The surface this binder covers is one face of a helix and a neighbouring stretch of loop on a putative tail fiber protein from the bacterial prophage PSPPH06. The helix mixes greasy side chains with small and polar ones, while the loop is rich in proline.

The target sequence: MTMYFLPSTGGFRESTIHTIPSDAVEITSEEHRALLDAQSQGCSIQPGPDGRPVAVEPPAPSSEQLAASIRAERDRRLAAVVWLRDRHRDELELGLATTLDIVRYSALMTYIQALRDLPEQAGFPWTGPEDAACPWPGEPA

The starting minibinder, 69 residues long: SDAELARILRERDPKALKRYIDRAAEEVPGSETVKRIFRETMLRILLAQLKAENPDLAERFIEEYIAAD

This is the structural model for those sequences.
């Protein structure tokens, strides 16, 4: 049994099961296992300059991509709480007793503003939304 | 409590209002920067509500609050 790498597809073939194209590159079972391990860790398998398979780590995100990721997460967090602000405003407009008292409503509005101001903070976009330096505001009680 | 806040506003006691807001800010999660923003936000909301009910009282209370600071 002999394993082959297919540069055209990035796939692998076994000689006992499949027809082997003329551009296929023979690899050892040890190489095959190492490549599958790297692939499971997030690498892509690409043909190198000699046509042999190499494990390539994904490129680091650009600053633009990191900023977009933070804005997407900020928008998700805003969407989770905007209904509370809308309800409070509706209750006031209709002359109803508000569900949130002034302290809780003030905390909600502070949180919403902190989310909106996040892209203006020094160091933005850090290394994305999971960076410990990213100053996500604490959720209101 | 709402009753305590109502009394503070009725009595036009800016130092008591500041203490009330400061106590509320201590319960807000976050940095001192976040707590400062909370104090400003709560004051702005309270004064907007007072202005809607009694504009002249709100203006004078703002002046007294600033002077007490």
């Amino acid at each position: 049994m002999t394993m082959y790498f297919l540069p055209s597809t990035g796939g692998f073939r076994e000689s006992t099961i499949h027809t082997i194209p003329s551009d296929a590159v023979e690899i050892t079972s040890e190489e095959h296992r190492a490549l599958l391990d790297a692939q499971s860790q997030g690498c892509s398998i690409q043909p190198g300059p000699d046509g042999r398979p190499v494990a390539v780590e994904p490129p680091a995100p650009s600053s633009e991509q990191l900023a977009a990721s933070i804005r997407a997460e900020r928008d998700r967090r805003l969407a989770a709480v905007v209904w509370l602000r809308d309800r409070h405003r509706d209750e006031l407009e209709l002359g109803l007793a508000t569900t949130l008292d002034i302290v809780r409503y003030s905390a909600l509005m502070t949180y919403i503003q902190a989310l909106r101001d996040l892209p203006e903070q020094a160091g933005f976009p850090w290394t994305g939304p999971e960076d410990a330096a990213c100053p996500w505001p604490g959720e209101p009680a | 409590s709402d009753a305590e806040l109502a009394r503070i506003l009725r009595e036009r006691d800016p130092k008591a209002l500041k203490r009330y807001i400061d106590r509320a800010a201590e319960e807000v999660p976050g940095s001192e920067t976040v707590k400062r923003i909370f104090r400003e936000t709560m004051l702005r909301i309270l004064l907007a509500q007072l202005k809607a009910e009694n504009p002249d009282l709100a203006e004078r209370f703002i002046e007294e609050y600033i002077a007490a600071d």

All the structures and binding verdicts here come from computation, with nothing measured in the lab. Each step mutates the best design so far, which we'll call the template. Residues numbered above 100 always belong to the target, and lower numbers to the binder.

At the start, the binder's third helix lies against the target helix. Ile37 meets Thr110, and Phe38 covers Ser106, Ala107 and Thr110. Further along, Met42, Ile45 and Leu46 gather around Ile102, with Ile45 also reaching Tyr105, Ser106 and Met109. Outside that helix, Ala24 touches Val103 and Pro29 rests on Gly138 in the target loop.

With Pro14Ala, Thr41Ile and Ile62Arg in place, the binder is predicted to outperform the starting design. Positions 14 and 62, in the second and fourth helices, make no lasting contact before or after. Thr41 only grazed Ser106, Met109 and Thr110, whereas Ile41 settles against Met109 and Thr110, although Ile37 loses its own contact. A larger, greasier side chain beside a methionine is the likely benefit, but the mutations are not tested separately. All three enter the template.

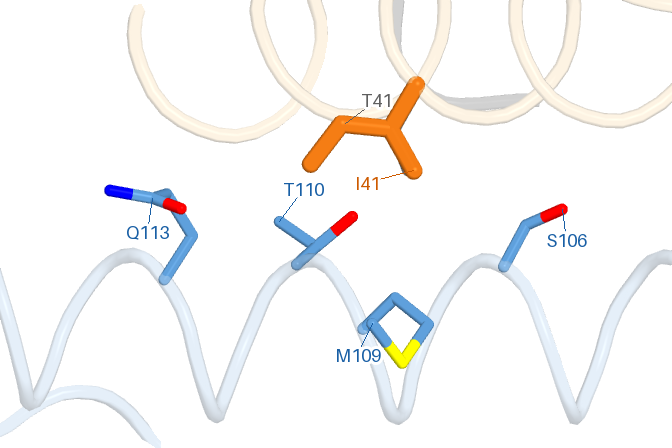
Thr41Ile, with the old side chain in gray, the new one in orange, and target residues Ser106, Met109, Thr110 and Gln113 in blue. Only one of the repeated predictions is pictured each time, with dashes for its possible hydrogen bonds; the discussion ignores those that don't recur across predictions.

Phe38Gln with Leu46Trp is a large loss for predicted binding. The template has Phe38 over Ser106 and Ala107, and Leu46 against Ile102; the variant has no trustworthy placement on the target at all. Trading a ring for a polar chain could hurt, as could the bulk of tryptophan, but the blame can't be divided.

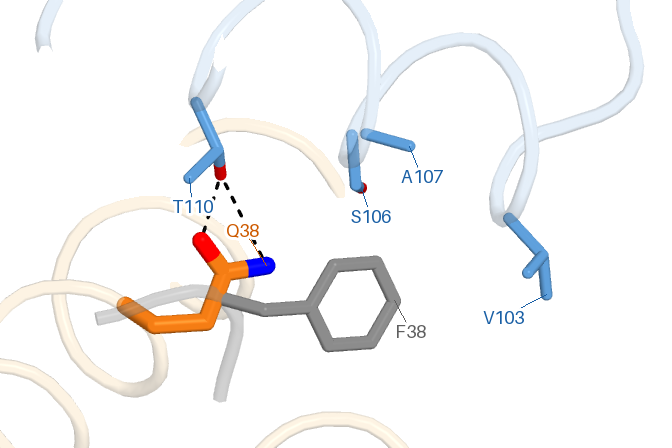
Phe38Gln beside the target's Val103, Ser106, Ala107 and Thr110.

Ile41Pro and Ile45Leu leave the binder's modelled hold on the target far looser than the template's. Both isoleucines normally touch Met109, and the variant no longer docks convincingly. Proline is the natural suspect, since it lacks the backbone NH that a helix needs and tends to kink it. Ile45Leu may be contributing too.

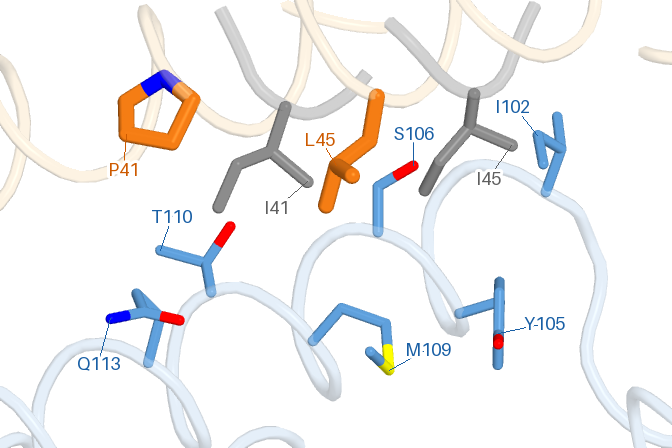
Ile41Pro and Ile45Leu along the target helix from Ile102 to Gln113.

What Phe38Tyr and Leu46Tyr do, basically, is cut predicted binding sharply. Again there is no reliable complex to inspect. Tyrosine adds just a hydroxyl to Phe38, but that group needs space and a hydrogen-bond partner, and it may find neither near Ser106 and Ala107. The new ring at 46 could also crowd Ile102.

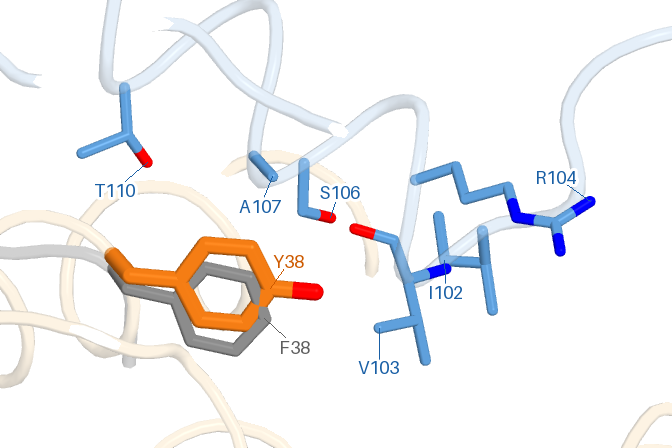
Phe38Tyr laid onto the earlier design's pose, near Val103, Ser106, Ala107 and Thr110.

If Phe38Asn goes ahead, the template is expected to remain by far the better binder. Asn38 hydrogen-bonds to Ser106 and Thr110, and the backbone of Met42 also bonds to Ser106. However, the contact with Ala107 disappears and Met42 leaves Ile102. Since this is a lone mutation, it suggests that new hydrogen bonds are poor compensation for the broad nonpolar face of phenylalanine.

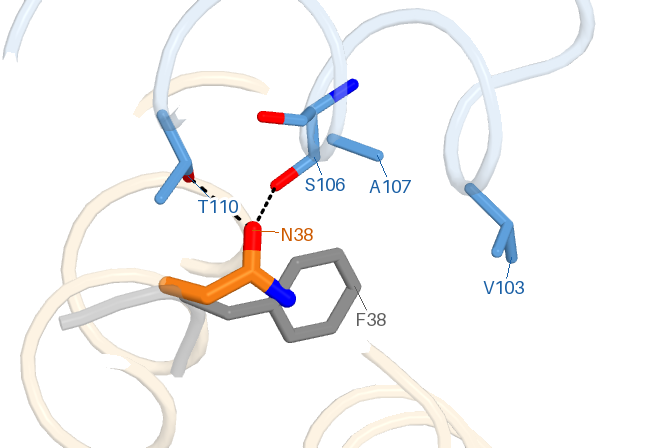
Phe38Asn with the target's Ser106, Ala107 and Thr110.

With Val34Gln in place, the binder beats the template in the prediction. Val34, early in the third helix, only brushed Thr110. The longer glutamine reaches the target loop, lying against Pro137 and Gly138 and hydrogen-bonding to the Gly138 backbone. Pro29 also picks up Pro140, and Ile37 regains Thr110. This hydrogen bond comes with extra packing, which probably explains its value. Gln34 joins the template.

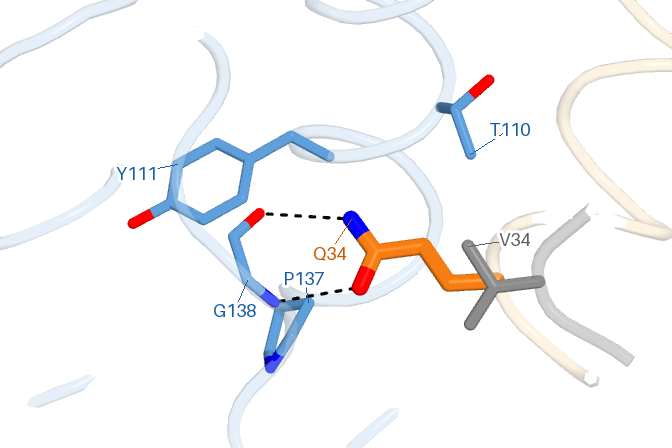
Val34Gln with the target's Thr110, Tyr111, Pro137 and Gly138.

Ala24Gln with Ile37Leu is a gain for predicted binding. Gln24, in the second helix, touches Val103 just as alanine did. Leu37 keeps Thr110 and extends to Gln113 and Ala114, and Ile41 now reaches Gln113 too, though Pro29 gives up Pro140 and Met42 gives up Ile102. Leucine branches further from the backbone than isoleucine, which may suit this stretch, but neither mutation is tried alone. Both are kept.

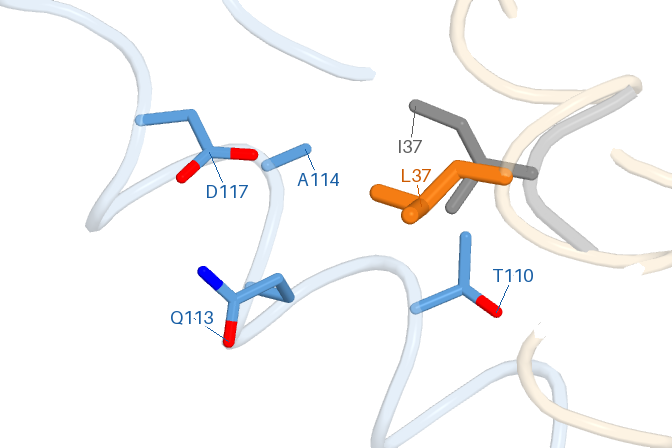
Ile37Leu with the target's Thr110, Gln113, Ala114 and Asp117.

Pro29Ala leaves the computed hold on the target about as it was. In the loop before the binder's third helix, alanine rests on Gly138 just as proline did. This contact apparently doesn't need the proline ring. With nothing gained, the template keeps Pro29.

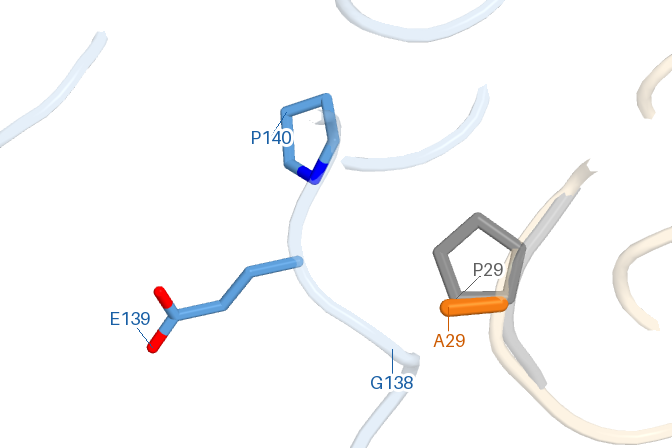
Pro29Ala near the target's Gly138, Glu139 and Pro140.

What Gln24Phe, Leu37Glu and Ile41Arg do together is greatly reduce predicted binding. Phe24 still touches Val103, and Arg41 keeps Met109 and Thr110 while losing Gln113. Glu37 abandons all of leucine's packing and puts a negative charge near the target's Asp117. That repulsion is a plausible cause, although the other mutations may share responsibility.

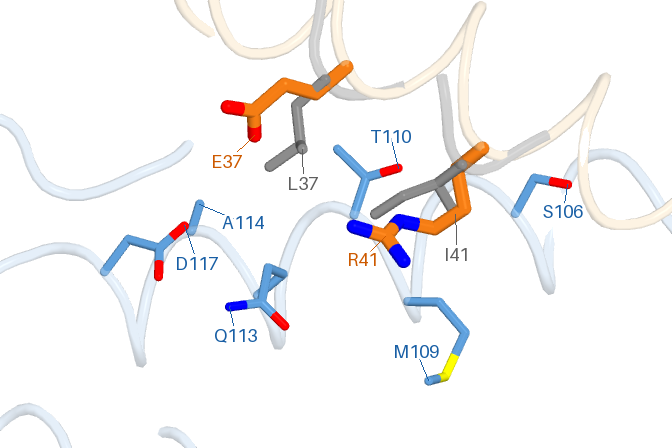
Leu37Glu and Ile41Arg near the target's Met109, Thr110, Gln113 and Asp117.

If Phe38Leu and Ile41Val go ahead, the modelled binding falls far short of the template's. Leu38 keeps Ser106 and Ala107 but misses Thr110, and Val41 touches Ser106 in place of Met109, Thr110 and Gln113. Pro29 also loses Gly138, and Leu37 loses Ala114. Both replacements are hydrophobic but smaller, so the middle of the interface seems to need volume as well as grease.

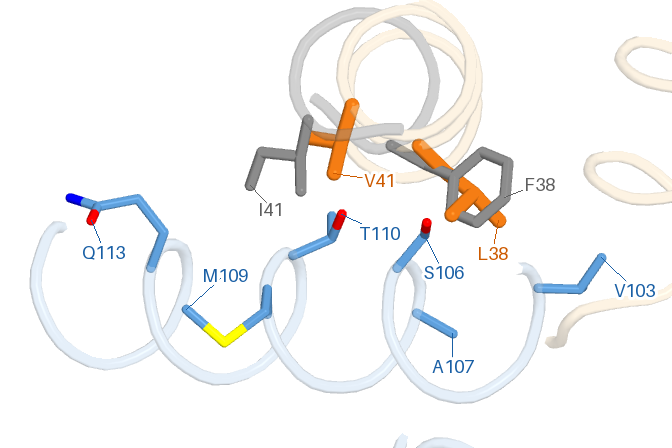
Phe38Leu and Ile41Val against the target helix from Val103 to Gln113.

With Tyr20Glu and Gln34Ser in place, the binder is computed to underperform the template badly. Tyr20, in the second helix, had a glancing contact with Val103 that glutamate lacks, and Met42 loses Val103 as well. Ser34 merely skims Thr110, leaving Pro137 and the Gly138 hydrogen bond behind. Serine looks too short to reach the loop, though Glu20 may add its own cost.

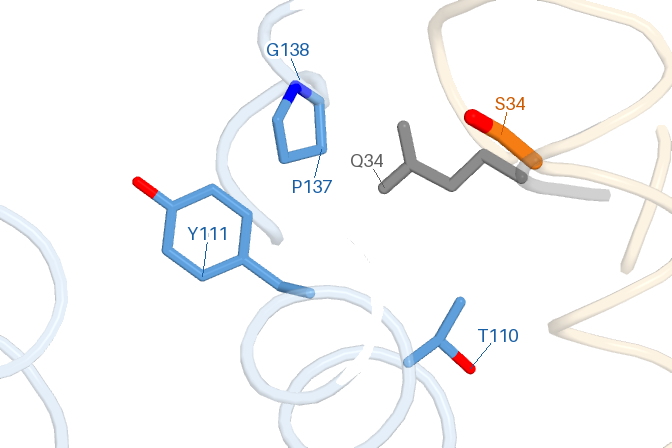
Gln34Ser with the target's Thr110, Tyr111, Pro137 and Gly138.

Ile41Tyr with Gln49Ile is a heavy loss for modelled binding. Position 49, late in the third helix, only skirts Ile102 either way. Tyr41 touches the same target residues as isoleucine, but neighbouring Leu37 loses Thr110 and Gln113. The large ring may be displacing its neighbour, a reminder to look beyond the mutated residue's own contacts.

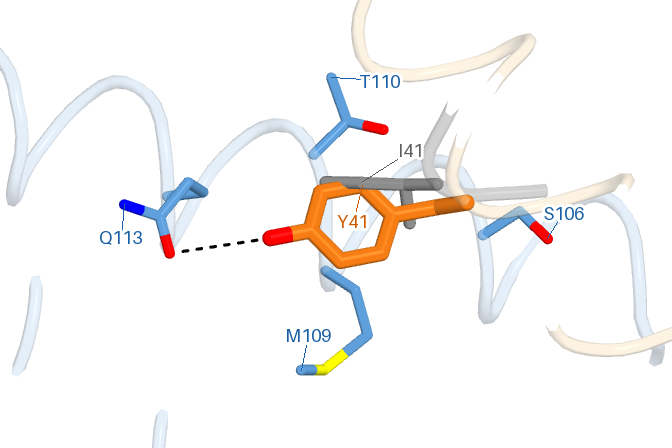
Ile41Tyr with the target's Ser106, Met109, Thr110 and Gln113.

Phe38His leaves the predicted grip much looser than the template's. Histidine retains Ser106, Ala107 and Thr110 and even adds a hydrogen bond to Thr110, while Ile41 loses Gln113. Those small changes hardly explain so large a drop. One possibility is that the smaller, more polar ring costs more to pull out of water than it earns by being buried.

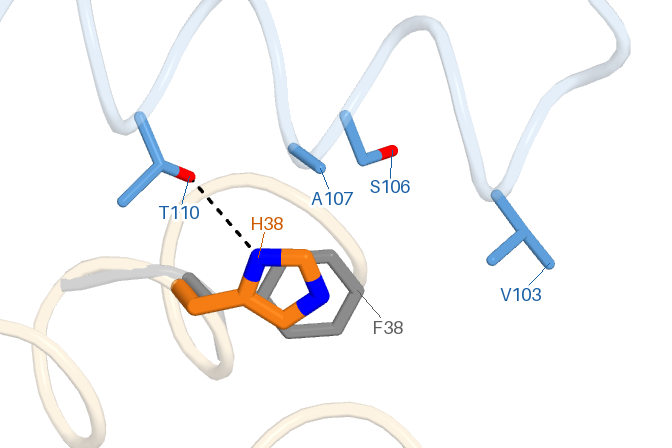
Phe38His with the target's Val103, Ser106, Ala107 and Thr110.

What Pro29Leu, Gly30Leu and Gln34Lys do is lower computed binding by a wide margin. All three positions lose touch with Gly138: Leu29 has no stable partner, Leu30 grazes Thr110, and Lys34 turns to Ala114, giving up Pro137 and the hydrogen bond. Met42 also shifts from Val103 to Ile102. Letting go of the target loop is the likely problem, and replacing glycine may also strain the binder's own loop.

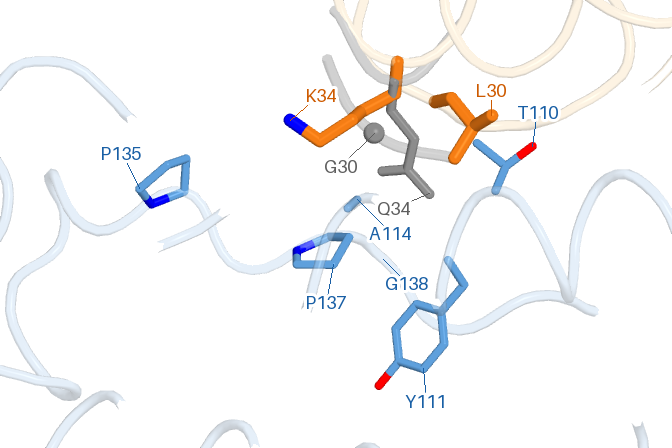
Gly30Leu and Gln34Lys near the target's Thr110, Ala114, Pro137 and Gly138.

If Leu5Val, Gly30Glu and Leu46Glu go ahead, the template stays far ahead in predicted binding. Leu5, in the first helix, and Gly30 had only faint contacts with Ile102 and Gly138 respectively, while Leu46 sat firmly against Ile102. A charge beside that greasy residue would be unwelcome, but the variant gives no dependable complex in which to check.

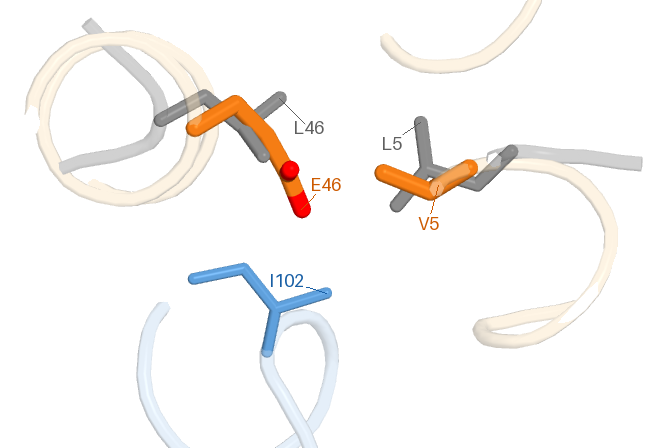
Leu5Val and Leu46Glu laid onto the earlier design's pose, near the target's Ile102.

With Gln34Trp and Phe38Tyr in place, the binder is expected to trail the template by a long way, and it finds no credible docking position. Tryptophan replaces the amide that bonded to Gly138 with a bulky ring system. Tyr38 has now appeared twice with this result, but always with another mutation, so its role remains a suspicion.

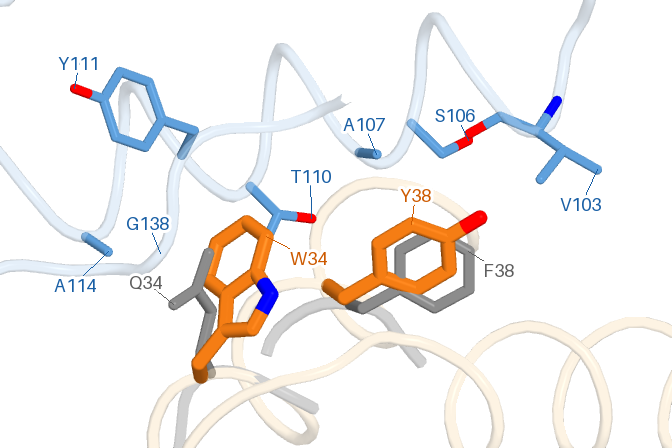
Gln34Trp and Phe38Tyr laid onto the earlier design's pose, near Ser106, Ala107, Thr110 and Gly138.

Leu5Thr with Phe38Leu is a steep loss for computed binding. Thr5 skims Ile102 much as leucine did. Leu38 this time keeps Ser106 and Thr110 but misses Ala107. Further off, Pro29 loses Gly138, Gln34 loses its hydrogen bond, and Leu37 loses Ala114. In both variants carrying it, Leu38 covers only part of phenylalanine's footprint, hinting that the full ring helps seat the whole binder.

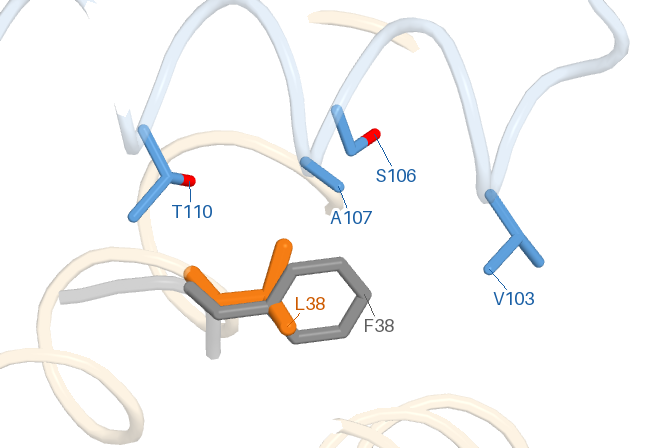
Phe38Leu with the target's Val103, Ser106, Ala107 and Thr110.

Phe38Ile, Ile41Thr and Met42Ser leave the modelled hold much weaker than the template's. Ile38 loses Ser106, Thr41 retreats to it, and Ser42 trades packing against Val103 and Ser106 for hydrogen bonds to Ser106. Gln24 gains a hydrogen bond and Glu27 a salt bridge, both with Arg104, and Val28 meets Ala107. Meanwhile Leu37 loses Gln113 and Ala114, and Ile45 loses Ser106. The new polar contacts apparently can't make up for a thinner core.

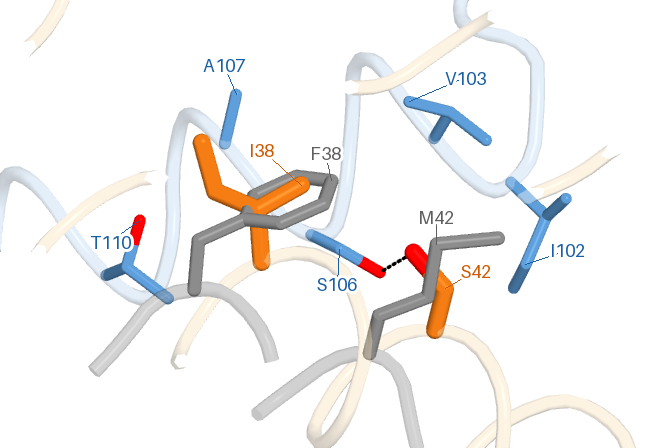
Phe38Ile and Met42Ser near the target's Val103, Ser106, Ala107 and Thr110.

What Pro29Glu and Phe38Glu do, basically, is slash predicted binding, leaving no believable complex. Pro29 had rested on Gly138, and Phe38 on Ser106, Ala107 and Thr110. Glu38 would bring a charge to a patch that rejected even neutral polar residues, making it the stronger suspect, though Glu29 could also be repelled by the target's Glu139.

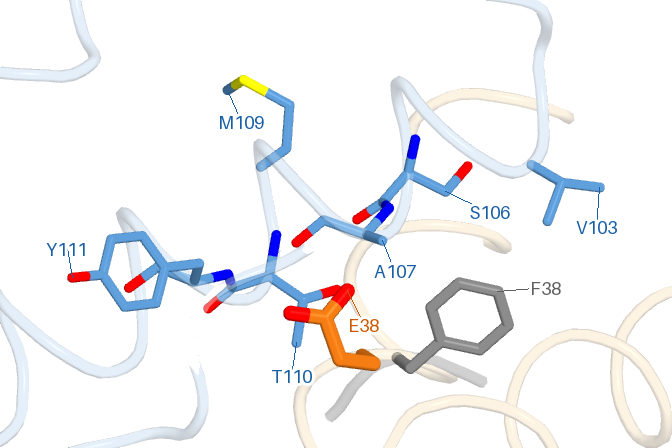
Phe38Glu laid onto the earlier design's pose, near Ser106, Ala107 and Thr110.

The best design overall is the template carrying Pro14Ala, Ala24Gln, Val34Gln, Ile37Leu, Thr41Ile and Ile62Arg. It is predicted to bind far better than the starting design, with a confidently modelled interface.

Its sequence: SDAELARILRERDAKALKRYIDRQAEEVPGSETQKRLFREIMLRILLAQLKAENPDLAERFREEYIAAD

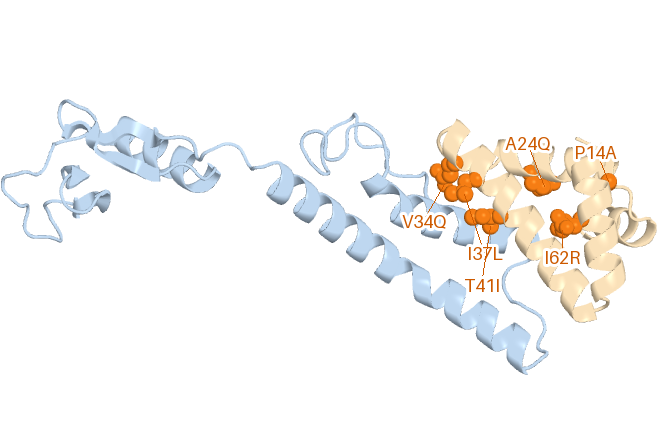
The whole final complex, with the target in pale blue, the binder in pale orange and the side chains that differ from the start as orange spheres.

For this target, the predictions favor a continuous hydrophobic stripe along the binder's third helix. At its centre they favor phenylalanine at 38, spanning the target's Ser106, Ala107 and Thr110; every variant that replaces it fares much worse. Beside it they favor medium-sized aliphatic residues, with Leu37 toward Gln113 and Ala114, and Ile41 against Met109 and Thr110. Met42, Ile45 and Leu46 continue the stripe over Ile102, Val103 and Tyr105, though none is tested alone.

At the edge, the predictions favor glutamine at 34, long enough to lie against Pro137 and hydrogen-bond to the Gly138 backbone. Position 29 accepts either proline or alanine. The patterns to avoid are a negative charge near Asp117, proline inside the binding helix, shrunken or oversized side chains in the stripe, and hydrogen bonds bought at the expense of central packing.